Student: The target is YcfA, a putative bacterial RNA-binding protein of the HicA-like family: MKDVDTLLREFADLTTGANVTCRELLKILRDFGFQIIDCGRGGHKIAKHPAISIAESPNFDCGHDLGTKVKRVYLKKLFHFVELHKEAIKGHLDHDARR

The starting binder is a 68-residue minibinder: SLASLFDPDDPDEDEEIMREKFRLFLEEFLAALRRNGASPEELRRARRRYRRQFRAFMRKFLRRMRAQ

The predicted pose of the binder on its target:
Amino acid sequence: MKDVDTLLREFADLTTGANVTCRELLKILRDFGFQIIDCGRGGHKIAKHPAISIAESPNFDCGHDLGTKVKRVYLKKLFHFVELHKEAIKGHLDHDARR
Amino acid sequence: SLASLFDPDDPDEDEEIMREKFRLFLEEFLAALRRNGASPEELRRARRRYRRQFRAFMRKFLRRMRAQ
Repeated sequence: MKDVDTLLREFADLTTGANVTCRELLKILRDFGFQIIDCGRGGHKIAKHPAISIAESPNFDCGHDLGTKVKRVYLKKLFHFVELHKEAIKGHLDHDARR
Repeated sequence: SLASLFDPDDPDEDEEIMREKFRLFLEEFLAALRRNGASPEELRRARRRYRRQFRAFMRKFLRRMRAQ
């Protein structure tokens, strides 16, 4: 299991990409422990983390299709959110790994 | 606060999405109140308060959209 610092480096690299797909974004969000909630028509989603309340949870659009290109504004938003909550996410990942 | 649920940086957030986010927030909030011992009456009052606040927020939001 990758630690949170390794995942952050991978996410930072992803945010510089020109054609990041929904599949790639969802994979790294799941690696951090996020649950993805569909919230409306189209491809709008909420990234819910077990250690973070729904009230603080970021939303993003990913389209209907895993091959859809993700807008850079969402990549930046989600990366900053993970950076901001790094310690809570780390605590969750460390606890989960001991099971 | 309700304002924190809505993201000024989300170019695709609209009325439908805002209503769905509010529903999810309210569900989570009321579940937390119940886990902490809130009575059915307290849950009802909290639901009414938040629904009233949300309706007021949406009214202002929709008015601003029409003015543009």

Where is the site?

Tutor: It spans the target's strand residues Ile37, His44, Ile46, Lys48 and Asn59, helical Ile54, Ala55, Glu56 and Lys77, and loop residues Cys39, Arg41, Ser57 and Pro58. All structures and outcomes here are a model's predictions, plausible but unverified.

Student: The starting binder has no reliable pose, so no contacts to go by. What does E20V, in its second helix, do?

Tutor: Predicted binding stays about level, so the change is dropped. Val20 rests against target Cys39 and Ile46, apparently too little by itself.

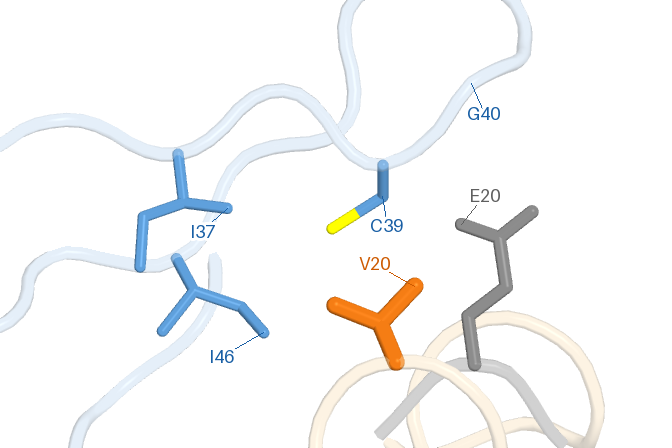
E20V near target Cys39 and Ile46, with the old side chain gray, the new one orange and target residues blue. The close-ups each come from a single predicted structure, whose polar contacts are dashed; a bond that most other predictions lack is treated as absent in the text.

Student: What about D12I+K21H+E28W, in the starting binder's loop and second helix?

Tutor: That is predicted to bind worse. The binder still finds no settled position, so contacts cannot explain it.

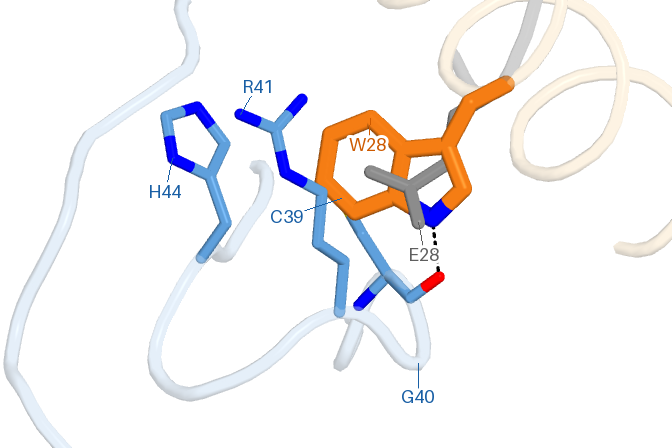
E28W with target Cys39, Arg41 and His44.

Student: And L2V+E16H+L24I, in its first two helices?

Tutor: This step is predicted to boost binding and becomes the best design so far. Ile24 packs against target Ile54, His16 grazes target Cys39, and Val2 makes no lasting contact. Branched isoleucine may suit that hydrophobic surface, though no change is isolated.

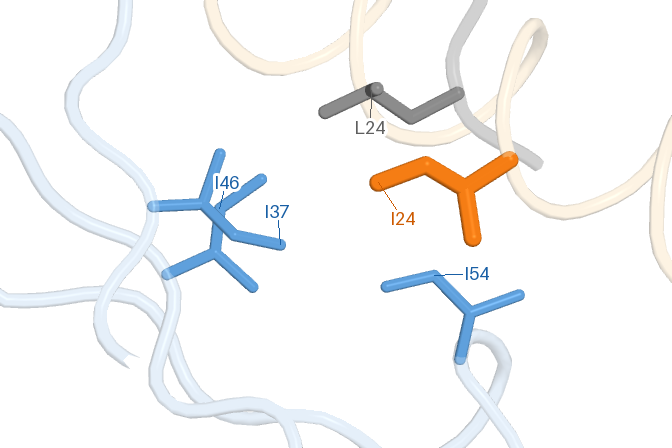
L24I with target Ile37, Ile46 and Ile54.

Student: Next is L5S+E20D+E28K. Binder Leu5 touches target Ala55, Glu20 touches target Cys39, and Glu28 meets target Ile54 and forms a salt bridge with target Lys48.

Tutor: The variant is less likely to bind, by the model. Its pose becomes uncertain. Serine offers less hydrophobic surface, and Lys28 could repel target Lys48.

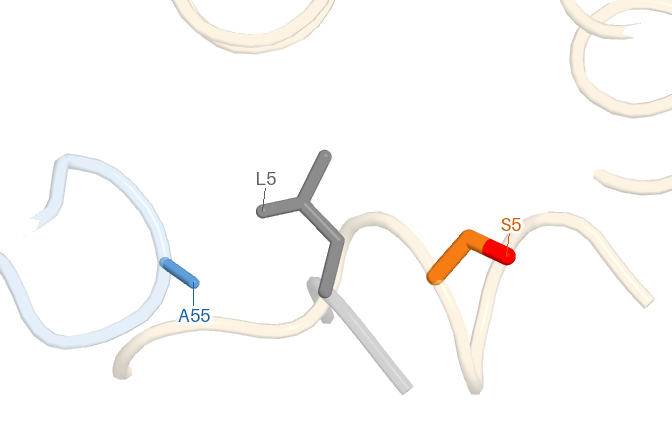
L5S with target Ala55.

Student: How about D9E+H16E+E20M+I24L? Binder Asp9 has no stable contact, His16 and Glu20 meet target Cys39, and Ile24 meets target Ile54.

Tutor: It is predicted to bind worse. No dependable pose remains, perhaps because two of the three accepted changes are undone.

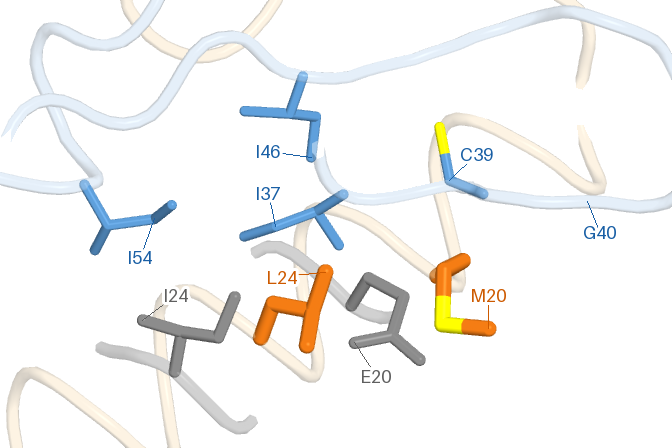
E20M+I24L with target Ile37, Cys39, Ile46 and Ile54.

Student: Then D7A+E13D+E20I+R51E? Binder Glu13 hydrogen-bonds to target Asn59 and Glu20 lies against target Cys39, while Asp7 and Arg51 hold nothing.

Tutor: Predicted to bind better, all four are kept. Ile20 covers target Cys39 and Ile46, plausibly a better home for hydrocarbon than for charge, though valine alone gave no gain earlier. Asp13 keeps the hydrogen bond, and Ala7 and Glu51 hold nothing. Binder Asp10 and His16 gain bonds to the backbone of target Asn59 and Cys39, respectively, while contacts from Leu5 and Asp12 lapse.

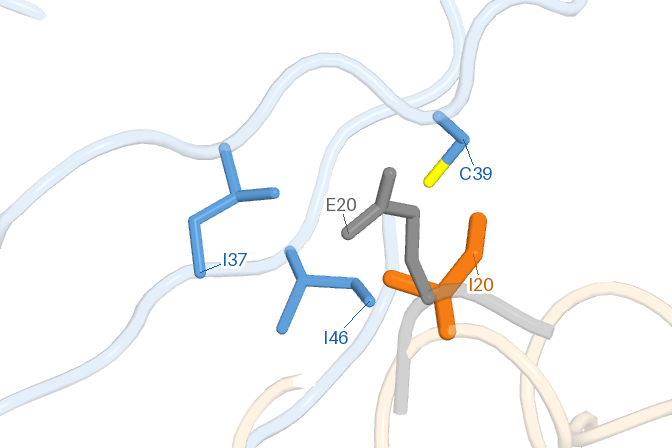
E20I with target Ile37, Cys39 and Ile46.

Student: Binder Asp9, in the loop, now lies against target Glu56. What does D9S do?

Tutor: It makes the design more likely to bind, by the model, and is carried forward. Ser9 forms a backbone-to-backbone hydrogen bond with target Ala55. Removing the repulsion between two acids probably lets the loop settle.

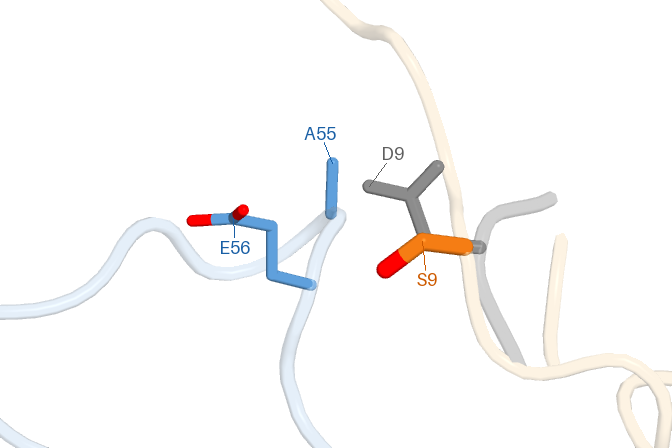
D9S with target Ala55 and Glu56.

Student: And A7D+D10E+D14E? Binder Ala7 brushes target Ala55, Asp10 bonds to target Asn59 and Lys77, and Asp14 pairs with target Arg41.

Tutor: This is predicted to diminish binding sharply. Glu10 keeps only the Lys77 salt bridge, Asp7 and Glu14 hold nothing, and binder Phe6 and Lys21 lose contacts with target Ala55. The loop may need aspartate's shorter reach as well as its charge.

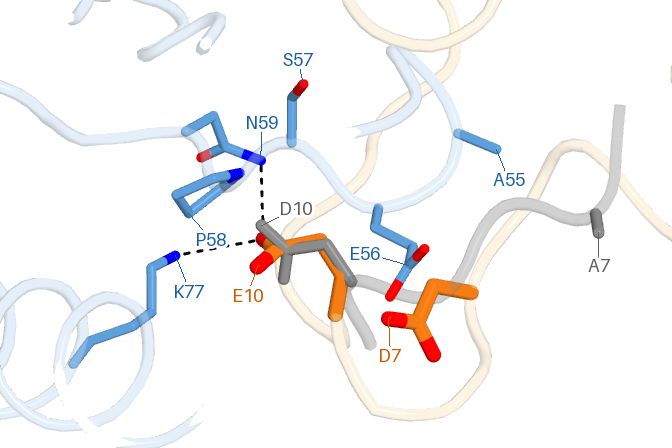
D10E+A7D with target Ala55, Glu56, Asn59 and Lys77.

Student: What of F6Y+D14E+I17V? Binder Phe6 packs against target Ala55, Asp14 pairs with target Arg41, and Ile17 meets target Cys39, Ile46 and Asn59.

Tutor: The result is predicted to bind far worse. The binder shifts: Tyr6 loses its contact, Glu14 only skims target Asn59, the smaller Val17 misses target Cys39, and Asp10's bonds break. D14E again costs the salt bridge, making it a suspect, but it never appears alone.

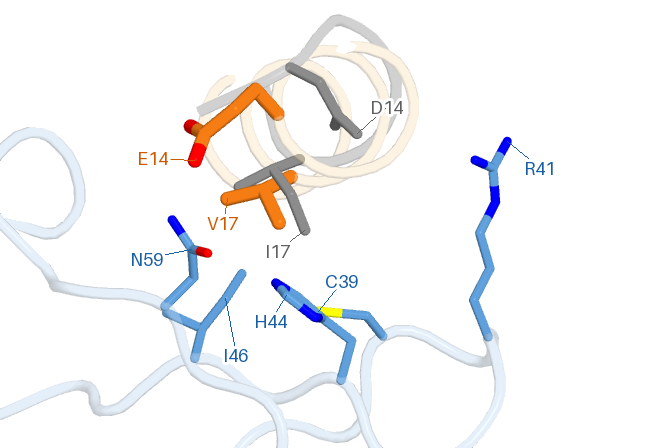
I17V+D14E with target Cys39, Arg41, Ile46 and Asn59.

Student: Next, P8L+S9D+D13L. Binder Pro8 grazes target Ala55, Ser9 bonds to its backbone, and Asp13 bonds to target Asn59.

Tutor: By the model, this is much less likely to bind. Leu8 and Asp9 make no lasting contact, and Leu13's side chain cannot hydrogen-bond. Restoring the acid at 9 and removing a partner for target Asn59 probably both hurt.

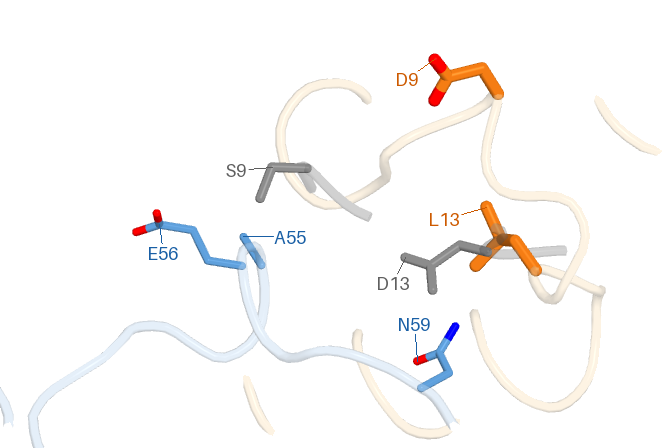
D13L+S9D with target Ala55, Glu56 and Asn59.

Student: How about P8G+M18L+R66A? Of these binder residues, only Pro8 reaches the target, lightly, at Ala55.

Tutor: The trio is predicted to boost binding, giving a new best design so far. Gly8 skims target Ala55 and Glu56, while Leu18 and Ala66 stay clear. The contacts don't explain the gain.

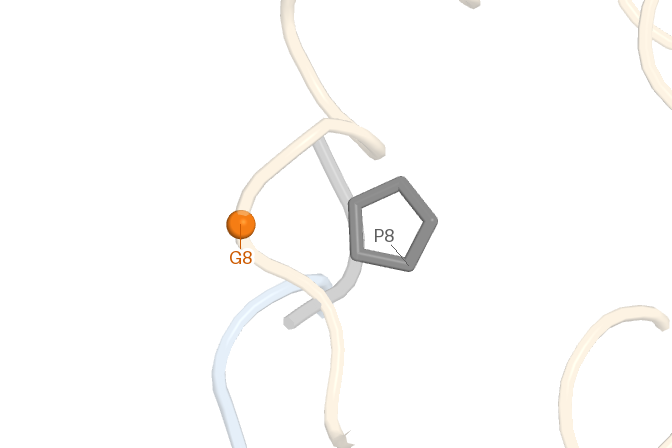
P8G, with no target residue near enough to draw.

Student: And G8L, replacing that lightly touching glycine?

Tutor: Predicted binding hardly moves, so glycine stays. Leu8 leans on target Glu56 to no evident benefit, suggesting a tolerant position.

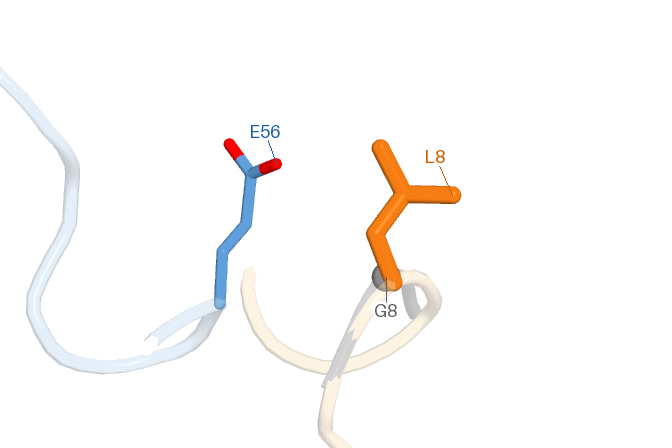
G8L with target Glu56.

Student: Then F6L+G8N+D10Y+E28Y? Binder Phe6 and Gly8 meet target Ala55, Asp10 engages target Pro58, Asn59 and Lys77, and Glu28 pairs with target Lys48.

Tutor: That is predicted to bind far worse. Asn8 packs against target Ala55 and Glu56, but Leu6 and Tyr28 lose contact. Tyr10 lies against target Ser57, Pro58 and Lys77 without aspartate's polar bonds, which packing probably cannot replace.

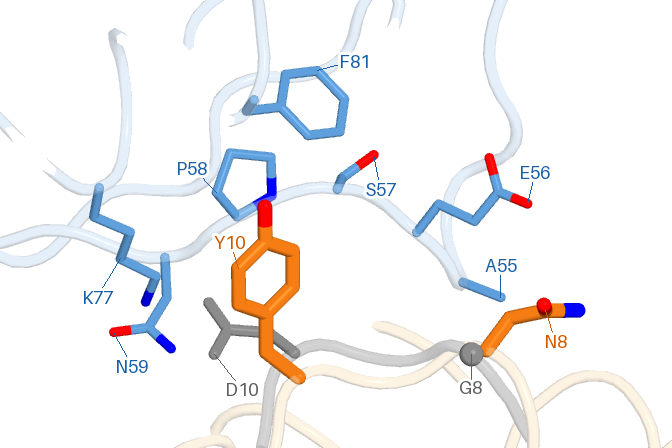
D10Y+G8N with target Ala55, Glu56, Ser57, Pro58, Asn59 and Lys77.

Student: What does E28D do, shortening the partner of target Lys48?

Tutor: It leaves predicted binding about the same and is not kept. Asp28 scarcely reaches the lysine, so the full salt bridge seems dispensable.

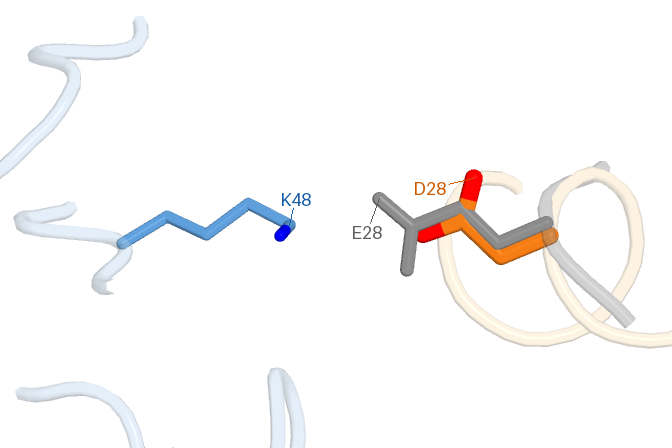
E28D with target Lys48.

Student: And D12S? Binder Asp12 forms a salt bridge with target Lys77.

Tutor: The model sees little difference, and aspartate stays. Ser12 hydrogen-bonds to target Asn59 and Lys77, which may offset the lost charge.

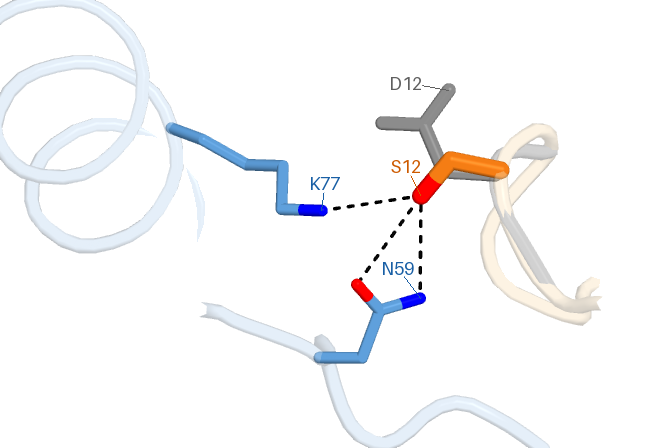
D12S with target Asn59 and Lys77.

Student: How about D13E+H16R+I24R+E28M? Binder Asp13 bonds to target Asn59, His16 meets target Cys39 and Arg41, Ile24 packs against target Ile37, Lys48 and Ile54, and Glu28 pairs with that lysine.

Tutor: Together they are predicted to diminish binding greatly. The binder sits differently, and of the four only Met28 touches the target, faintly, at Cys39 and Arg41. Arginines would likely be repelled near target Arg41 and Lys48, and suit the hydrophobic patch poorly.

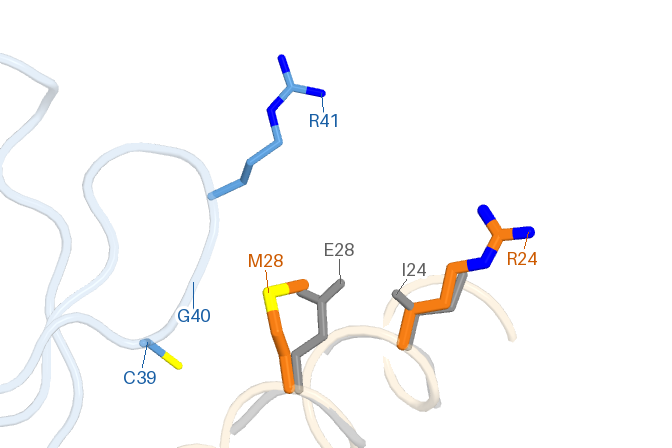
I24R+E28M with target Cys39, Gly40 and Arg41.

Student: What about F6E, where the binder's ring rests on target Ala55?

Tutor: It is predicted to bind worse. Glu6 loses the contact, and although binder Leu5 takes it up, Lys21 and Ile24 lose some packing. The ring probably helps seat the neighbouring helix too.

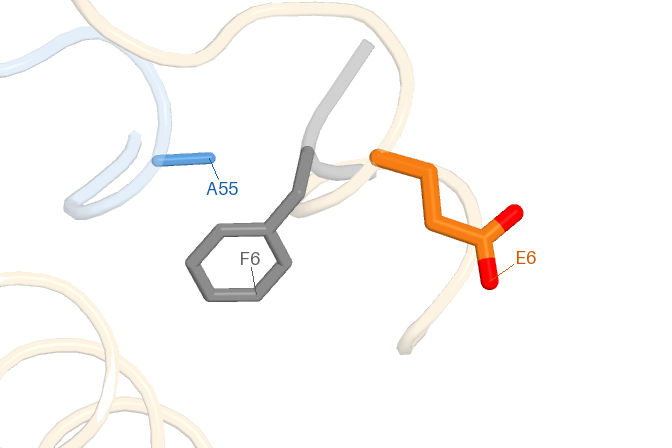
F6E with target Ala55.

Student: Which design is best overall?

Tutor: The one from the P8G+M18L+R66A step, predicted to bind far better than the start, with a confidently modelled interface: SVASLFAGSDPDDDEHILRIKFRIFLEEFLAALRRNGASPEELRRARRRYERQFRAFMRKFLRRMAAQ

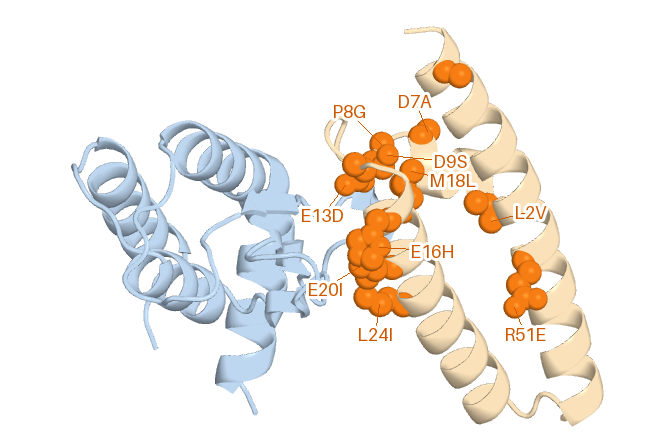
The final complex, with the target pale blue, the binder pale orange and side chains that differ from the start as orange spheres.

Student: So what does this target want?

Tutor: The predictions favor isoleucines at binder positions 17, 20 and 24, covering target Ile37, Cys39, Ile46 and Ile54. Binder Phe6 rests on target Ala55, Lys21 bonds to the backbone of target Ala55 and Ser57, and His16 to that of target Cys39. In the binder's loop, they favor short acids: Asp10 for target Asn59 and Lys77, Asp13 for target Asn59, and Asp14 for target Arg41. Position 9 prefers serine to aspartate, while 8 tolerates leucine, 12 serine and 28 either acid.

They disfavor an acid at 6 or 9. Less certainly, since those changes come in groups, they disfavor longer or bulkier replacements at 10, 13 and 14, and positive charges facing target Arg41 or Lys48.